Reading the interface between a nanobody and an AAA+ lid domain

The target is an AAA ATPase AAA+ lid domain-containing protein from bony vertebrates, and the sequence used may be just one domain of it.

Target: MGQREQILKLILENESVDHSVNLVDVSRETDGFSGSDLREMCRDAALLCVRDFVHAQNDSPTEDFIRPIHQSDLQKAVGKMKKSKMAGGHGGLLHAALD

The binder is a nanobody, which starts as: QVQLVESGGGVVQPGRSLRLSCAASGSTSGIFRMGWYRQAPGKQRELVASIDTGTGSTNYADSVKGRFTISRDNSKNTMYLQMNSLKPEDTAVYYCYANAIIFLGLFSAKAKLYWGQGTQVTVSS

Backbone model:
Amino acid sequence: MGQREQILKLILENESVDHSVNLVDVSRETDGFSGSDLREMCRDAALLCVRDFVHAQNDSPTEDFIRPIHQSDLQKAVGKMKKSKMAGGHGGLLHAALD
Amino acid sequence: QVQLVESGGGVVQPGRSLRLSCAASGSTSGIFRMGWYRQAPGKQRELVASIDTGTGSTNYADSVKGRFTISRDNSKNTMYLQMNSLKPEDTAVYYCYANAIIFLGLFSAKAKLYWGQGTQVTVSS
Repeated sequence: MGQREQILKLILENESVDHSVNLVDVSRETDGFSGSDLREMCRDAALLCVRDFVHAQNDSPTEDFIRPIHQSDLQKAVGKMKKSKMAGGHGGLLHAALD
Repeated sequence: QVQLVESGGGVVQPGRSLRLSCAASGSTSGIFRMGWYRQAPGKQRELVASIDTGTGSTNYADSVKGRFTISRDNSKNTMYLQMNSLKPEDTAVYYCYANAIIFLGLFSAKAKLYWGQGTQVTVSS
């Protein structure tokens, strides 16, 4: 947990991240995540920021900075990664867990 | 970086057609929208048409709706503007543009604009 928090701090050290982001909470939710999992998760969160920008743009060409990563972006990325890891790693027992 | 090269401009009579092409090269994977602006002498540059590279959604200026069609080919690196029923009011330099996401760090990004050098379209009787 503390190790994952430090990895997240290093990954995000020079990136655009909202001041309210709580990496302790993110580290608590990412038990079993490798360093590469955490980097991919942060990339997924950043891509949500890009998606919001692209979807909000109308017909006018524009230059602007993409908004900072917020806690909700990271929470969504955690959920996506958990879903991916469960699909790949558990052999399908989740739905048939009653068997 | 993105480089854009327009082609297909020329001199035509009213009522005729032209097809403009815009070839994109360089770091094109971040392009999320492409389109055309035009600028007539003494006027401000105005949007003509745009296309979203992800959804294929298009938009047109009211003055060209029903006459112009924007499209991309299968390669997605070349965009076209089919200009039918041309009018003298369509006379302008036509500029291709691309709007692209550029990453400044691993995850921090900005949107940037790229412009072609322009191609002249002249509609005269």

The site on the target combines helical residues, including Ile11, Arg43, Phe53 and Val54, with a short loop around Glu15 and an acidic loop running from Gln57 to Ile66. Numbering is sequential along each chain, not by an antibody scheme, and changes are always in the binder. Every structure and binding effect here is a computer prediction, not a measurement. Each mutant is made from, and compared with, the best design so far, called the working design.

What does S108D, in CDR3, do? Result: the mutant is predicted to bind worse. Ser108 hydrogen-bonds to the target's Glu15 and to the backbone of Ser16, whereas Asp108 keeps only the bond from its own backbone to Glu15. A carboxylate cannot donate hydrogen bonds as a hydroxyl does, and probably repels the glutamate too.

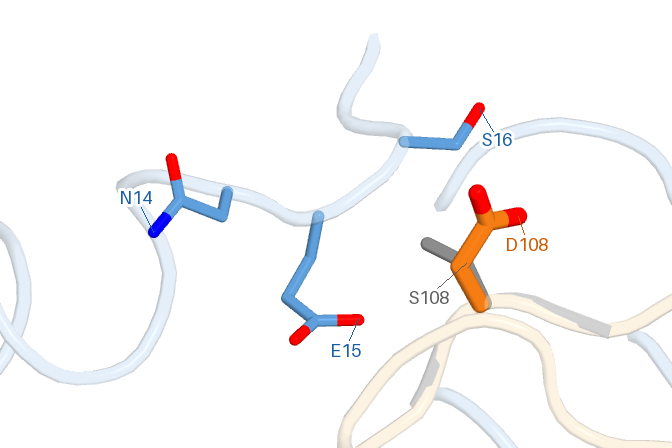
S108D beside the target's Asn14, Glu15 and Ser16, with the old side chain gray, the new one orange and target residues blue. Throughout, dashed lines are the polar contacts of just the one model drawn; the text follows the consensus of the predictions, so the two can differ.

Does S50A, in CDR2, make a difference? Result: it ranks about the same. Neither serine nor alanine holds a steady contact with the target here, so the hydroxyl seems dispensable at this stage.

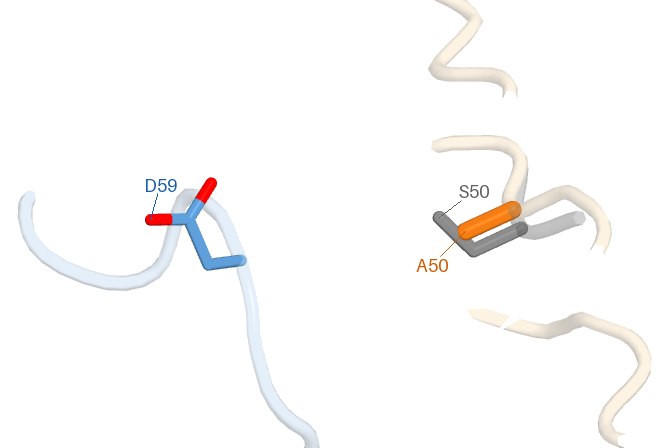
S50A and the target's Asp59.

How does N59K, also in CDR2, fare? Result: predicted affinity holds level. The binder's Asn59 hydrogen-bonds to the target's Asp59, and lysine instead lies against it and forms a salt bridge. One polar contact may simply be replacing another of similar worth.

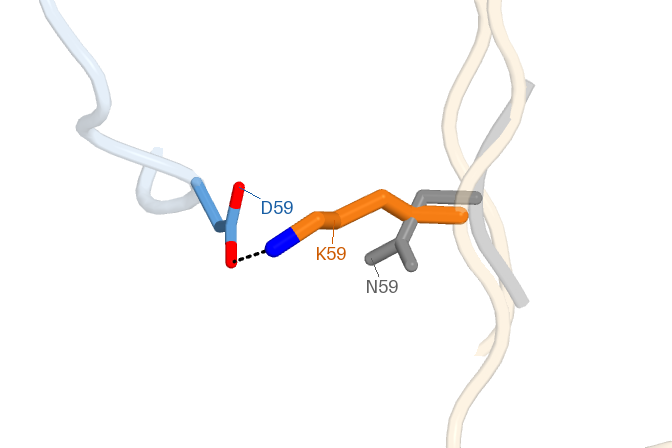
N59K with the target's Asp59.

What about R33K in CDR1? Result: the modelled interaction is essentially unchanged. Arg33 rests on the target's Gln57 and bonds to the backbones of Gln57 and Asn58. Lysine retains only the Asn58 bond, suggesting that the Gln57 contacts add little.

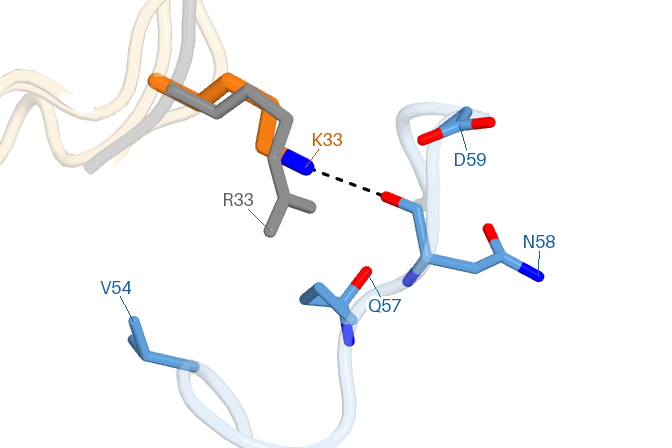
R33K near the target's Val54, Gln57, Asn58 and Asp59.

What happens with S108T? Result: predicted affinity rises, and this mutant becomes the working design. Threonine preserves serine's hydrogen bonds to the target's Glu15 and Ser16 and also nestles against Ser16, though the binder's Arg33 slips off Gln57. The extra methyl group plausibly adds packing without sacrificing the hydroxyl.

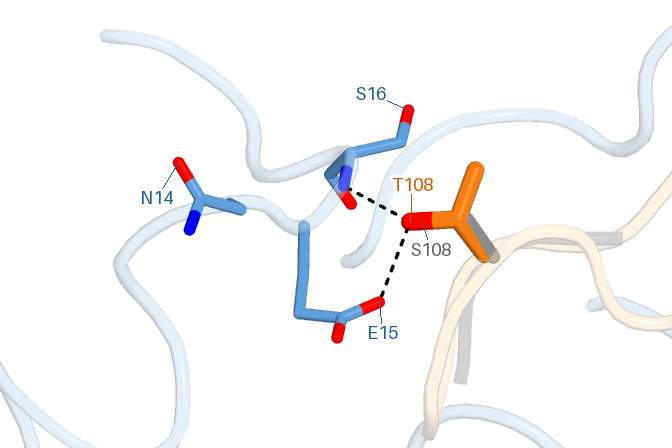
S108T beside the target's Asn14, Glu15 and Ser16.

How do R33N and the CDR3 changes L106I and K112Y act together? Result: the mutant ranks far lower. Asn33 loses the bond to the target's Asn58, Ile106 keeps the backbone bond to Glu15, and Tyr112, like lysine, only grazes Glu63. The binder's Leu113 also loses its backbone bond to Glu63. No single change can be blamed.

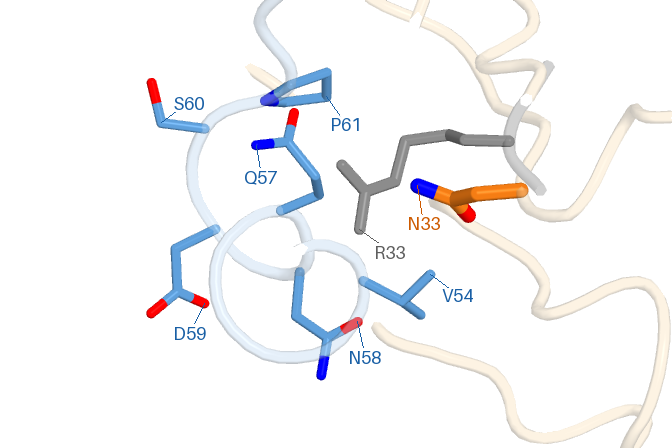
R33N with the target's Val54 and Gln57 through Pro61.

And R33N combined with F107Y and L113T in CDR3? Result: predicted binding is far worse, and the binder cannot be placed reliably. In the working design, Phe107 sits among the target's Ile11, Glu15, Cys42, Arg43 and Ala46, while Leu113 lies along Pro61, Thr62 and Glu63. Adding hydroxyls at these packed positions may be costly, but the three changes cannot be separated.

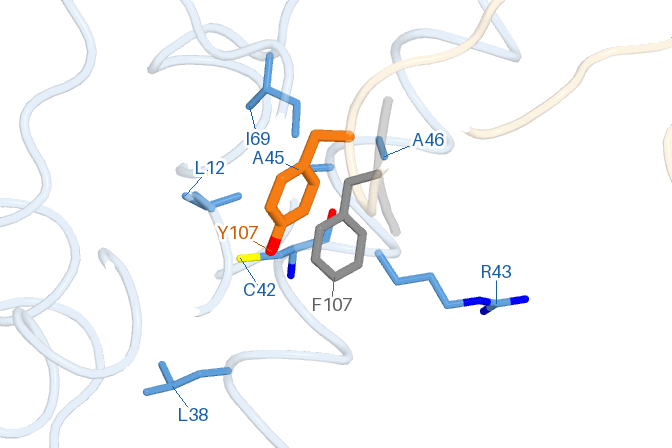
F107Y, overlaid on the earlier design's pose, among the target's Leu12, Leu38, Cys42, Arg43, Ala45, Ala46 and Ile69.

What follows from N99E in CDR3? Result: the mutant ranks far lower, with no trustworthy binding pose. Asn99 touches the target's Pro61 and hydrogen-bonds to the backbone of Thr62. Glutamate lacks the amide's donor group and brings negative charge toward an acidic loop, either of which could explain the drop.

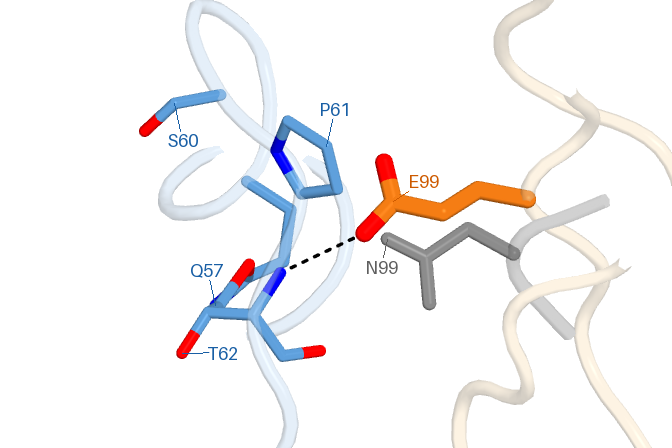
N99E near the target's Gln57, Ser60, Pro61 and Thr62.

How does N99Q compare? Result: predicted affinity matches the working design's. Glutamine keeps the contacts with the target's Pro61 and Thr62 and adds a hydrogen bond to Gln57. Since it is about the size of glutamate, the previous drop probably reflects chemistry rather than length.

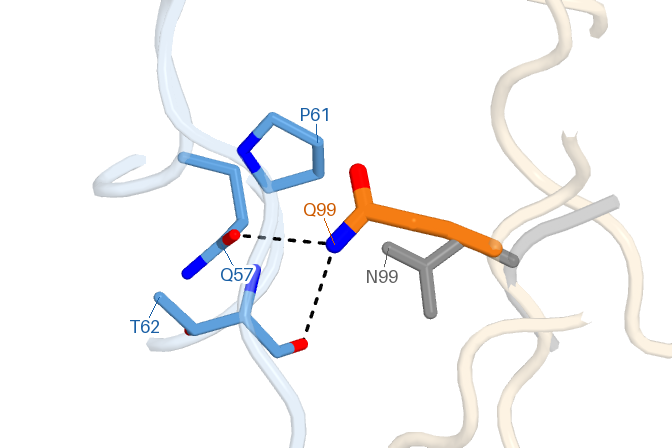
N99Q with the target's Gln57, Pro61 and Thr62.

What is the effect of F32D in CDR1? Result: the modelled interaction gets much weaker. Both side chains touch the target's Val54, so the contacts alone say little. A likely reason is that a small, charged group covers this hydrophobic helix surface poorly compared with an aromatic ring.

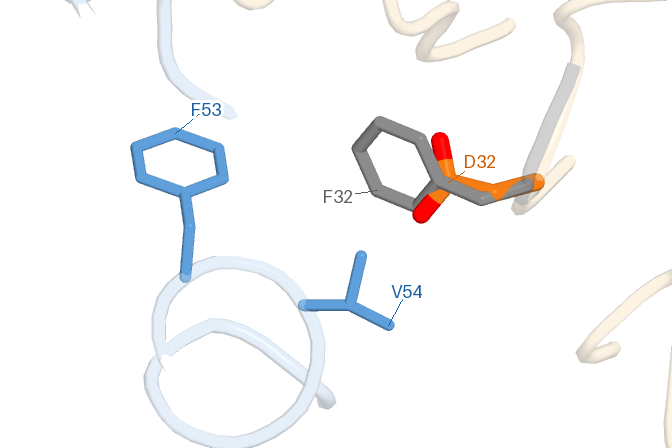
F32D beside the target's Phe53 and Val54.

Where does R33L land? Result: it ranks level with the working design. Leucine gives up the bond to the target's Asn58 and merely brushes Pro61, while the binder's Ile101 gains contact with Val54. Losing that bond is therefore unlikely, by itself, to explain the mutants containing R33N.

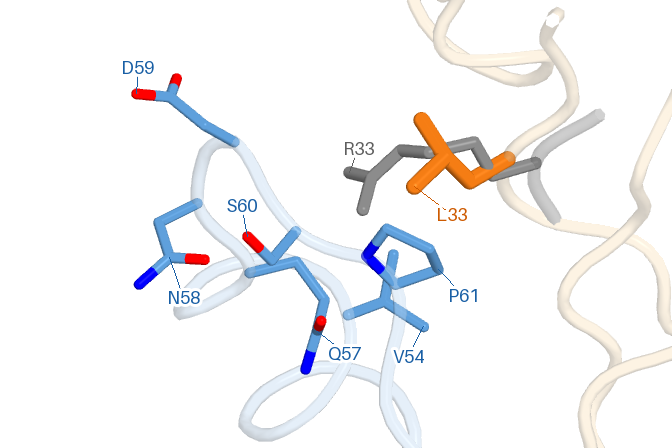
R33L with the target's Val54 and Gln57 through Pro61.

What does L113H bring? Result: predicted affinity falls sharply, and no dependable pose emerges. Leu113 lines the target's Pro61, Thr62 and Glu63, with its backbone bonded to Glu63. A rigid, polar ring may fit badly against this stretch.

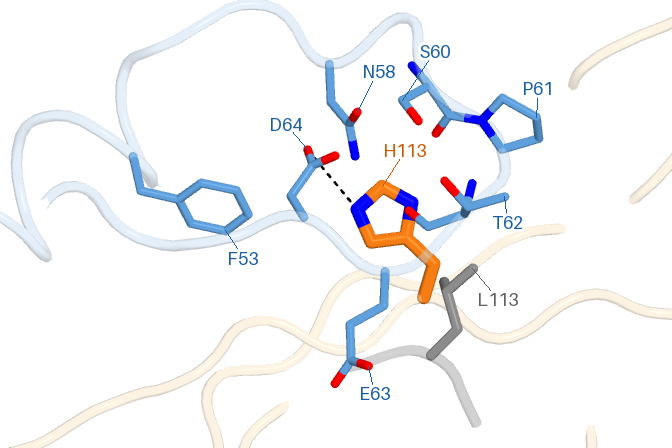
L113H near the target's Phe53, Asn58 and Ser60 through Asp64.

What if R33T, T108Y and L113Y are made at once? Result: the mutant is predicted to bind far worse, and its position on the target is uncertain. Bulky rings replace both the threonine bonded to the target's Glu15 and the leucine beside Pro61. Crowding is plausible, though no one change is isolated.

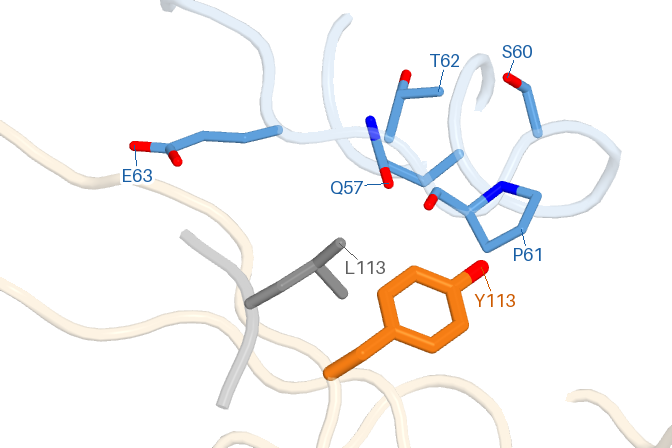
L113Y with the target's Gln57 and Ser60 through Glu63.

How does L113V turn out? Result: the modelled interaction gets stronger, and the change joins S108T in the working design. Valine keeps leucine's contacts with the target's Pro61, Thr62 and Glu63, and the framework's Trp115 now reaches Pro61. A compact hydrophobic side chain may let the loop settle closer, which would also fit histidine's poor showing.

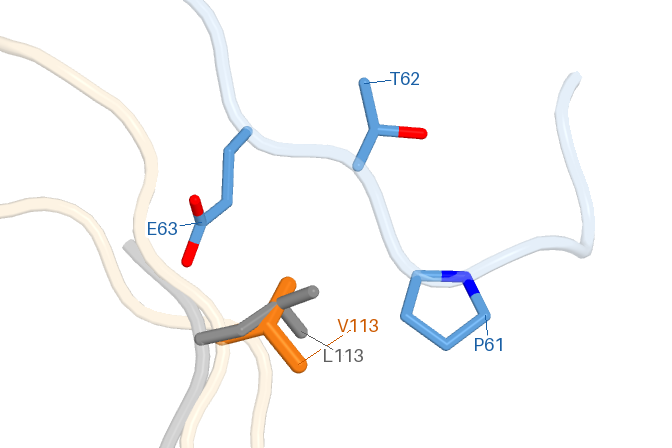
L113V beside the target's Pro61, Thr62 and Glu63.

What comes of D52A and N59G in CDR2, together with L106P? Result: the mutant ranks higher, and all three changes are carried forward. Position 52 has no stable contact before or after. Gly59 gives up the hydrogen bond to the target's Asp59, which now forms a salt bridge with the binder's Arg33 and touches its framework Leu47. The backbone at 106 switches its bond from the target's Glu15 to Arg43. Removing a negative charge, making room for Asp59 and stiffening CDR3 could each contribute.

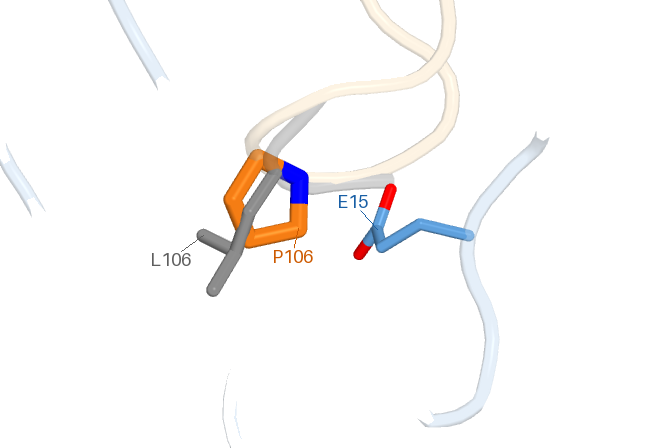
L106P and the target's Glu15.

How do G59E, P106A and T108K fare as a set? Result: predicted affinity falls. The binder's Glu59 puts a like charge beside the target's Asp59, and the Arg33 salt bridge disappears. Ala106 bonds through its backbone to Glu15 instead of Arg43, and Lys108 loses the hydroxyl's bonds to Glu15 and Ser16. Repulsion and lost hydrogen bonds are both credible causes.

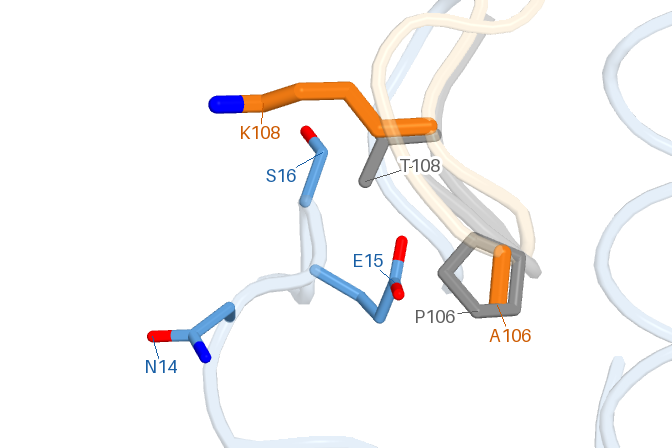
T108K and P106A with the target's Asn14, Glu15 and Ser16.

What about G59A alone? Result: the ranking barely moves. Alanine makes fuller contact with the target's Asp59 than glycine does, while the binder's Ser50, which by now bonds to that aspartate's side chain, shifts to its backbone. There seems to be room for a methyl group, but no reward.

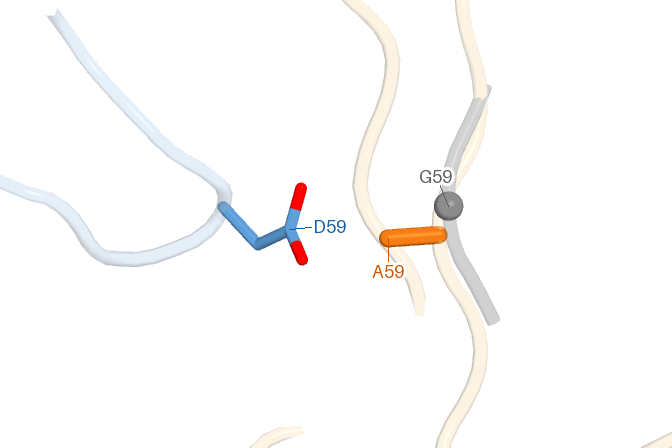
G59A and the target's Asp59.

Does K110R, in CDR3, alter the picture? Result: the mutant is predicted to bind about as well. Arginine lies against the target's Phe65 just as lysine does, and neither forms a salt bridge.

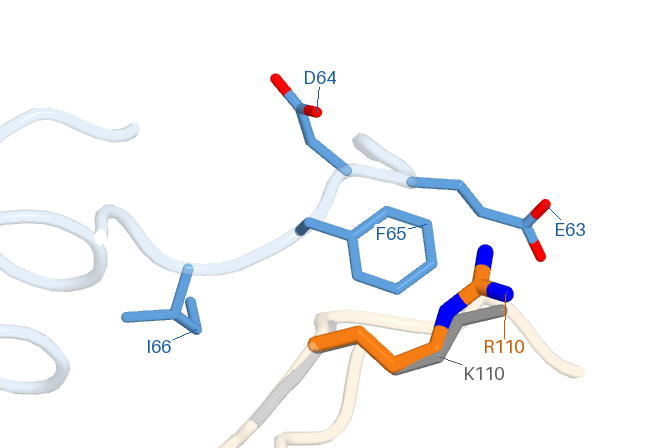
K110R with the target's Glu63, Asp64, Phe65 and Ile66.

What does K110T do? Result: predicted affinity stays about the same. Threonine still touches the target's Phe65 and adds a hydrogen bond to the backbone of Asp64. Neither length nor positive charge appears essential here.

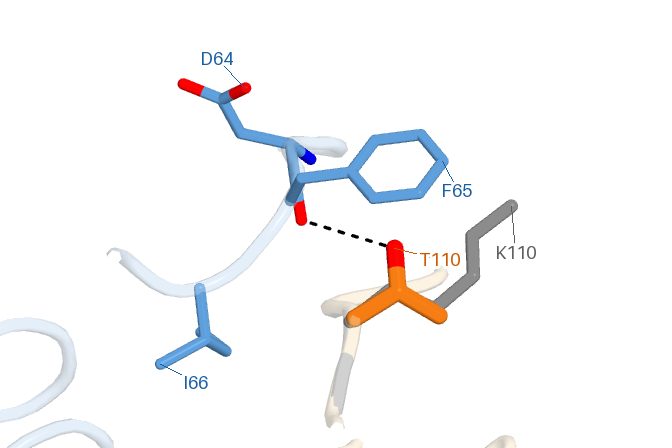
K110T beside the target's Asp64, Phe65 and Ile66.

The best design overall carries D52A, N59G, L106P, S108T and L113V. It ranks far higher than the start, and its interface is predicted with confidence.

Final design: QVQLVESGGGVVQPGRSLRLSCAASGSTSGIFRMGWYRQAPGKQRELVASIATGTGSTGYADSVKGRFTISRDNSKNTMYLQMNSLKPEDTAVYYCYANAIIFLGPFTAKAKVYWGQGTQVTVSS

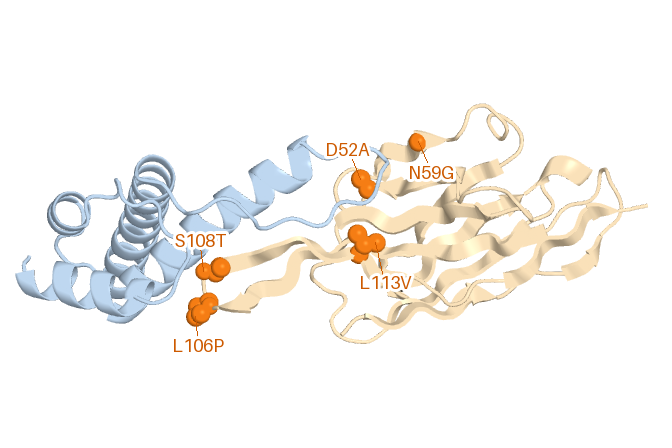
The final complex, with the target pale blue, the binder pale orange and side chains that differ from the start shown as orange spheres.

So what does this target want from a binder? The predictions favor an interface carried mainly by CDR3. Phe107 sits against the target's helices, Ala109 and Ala111 pair backbone to backbone with the target's Ile66 and Asp64, and Tyr37, Tyr97 and Trp115 gather around its Pro61. These contacts persist or appear in the best design, though none is probed by a single change.

The clearest predicted preferences are a small hydroxyl side chain at binder position 108, with threonine ahead of serine; a compact hydrophobic one at 113, with valine ahead of leucine; a neutral amide at 99; and phenylalanine over aspartate at 32. Ala52, Gly59 and Pro106 are favored as a group, with Arg33 then pairing with the target's Asp59. Positions 50, 59 and 110 tolerate the neutral or positive single changes tried, as does 33 before its salt bridge forms.

The predictions argue against acidic side chains at 32, 99 and 108, and possibly 59, and against rings at 113. They also show that an added salt bridge or hydrogen bond need not raise predicted affinity, whereas a small adjustment in shape that preserves existing bonds can.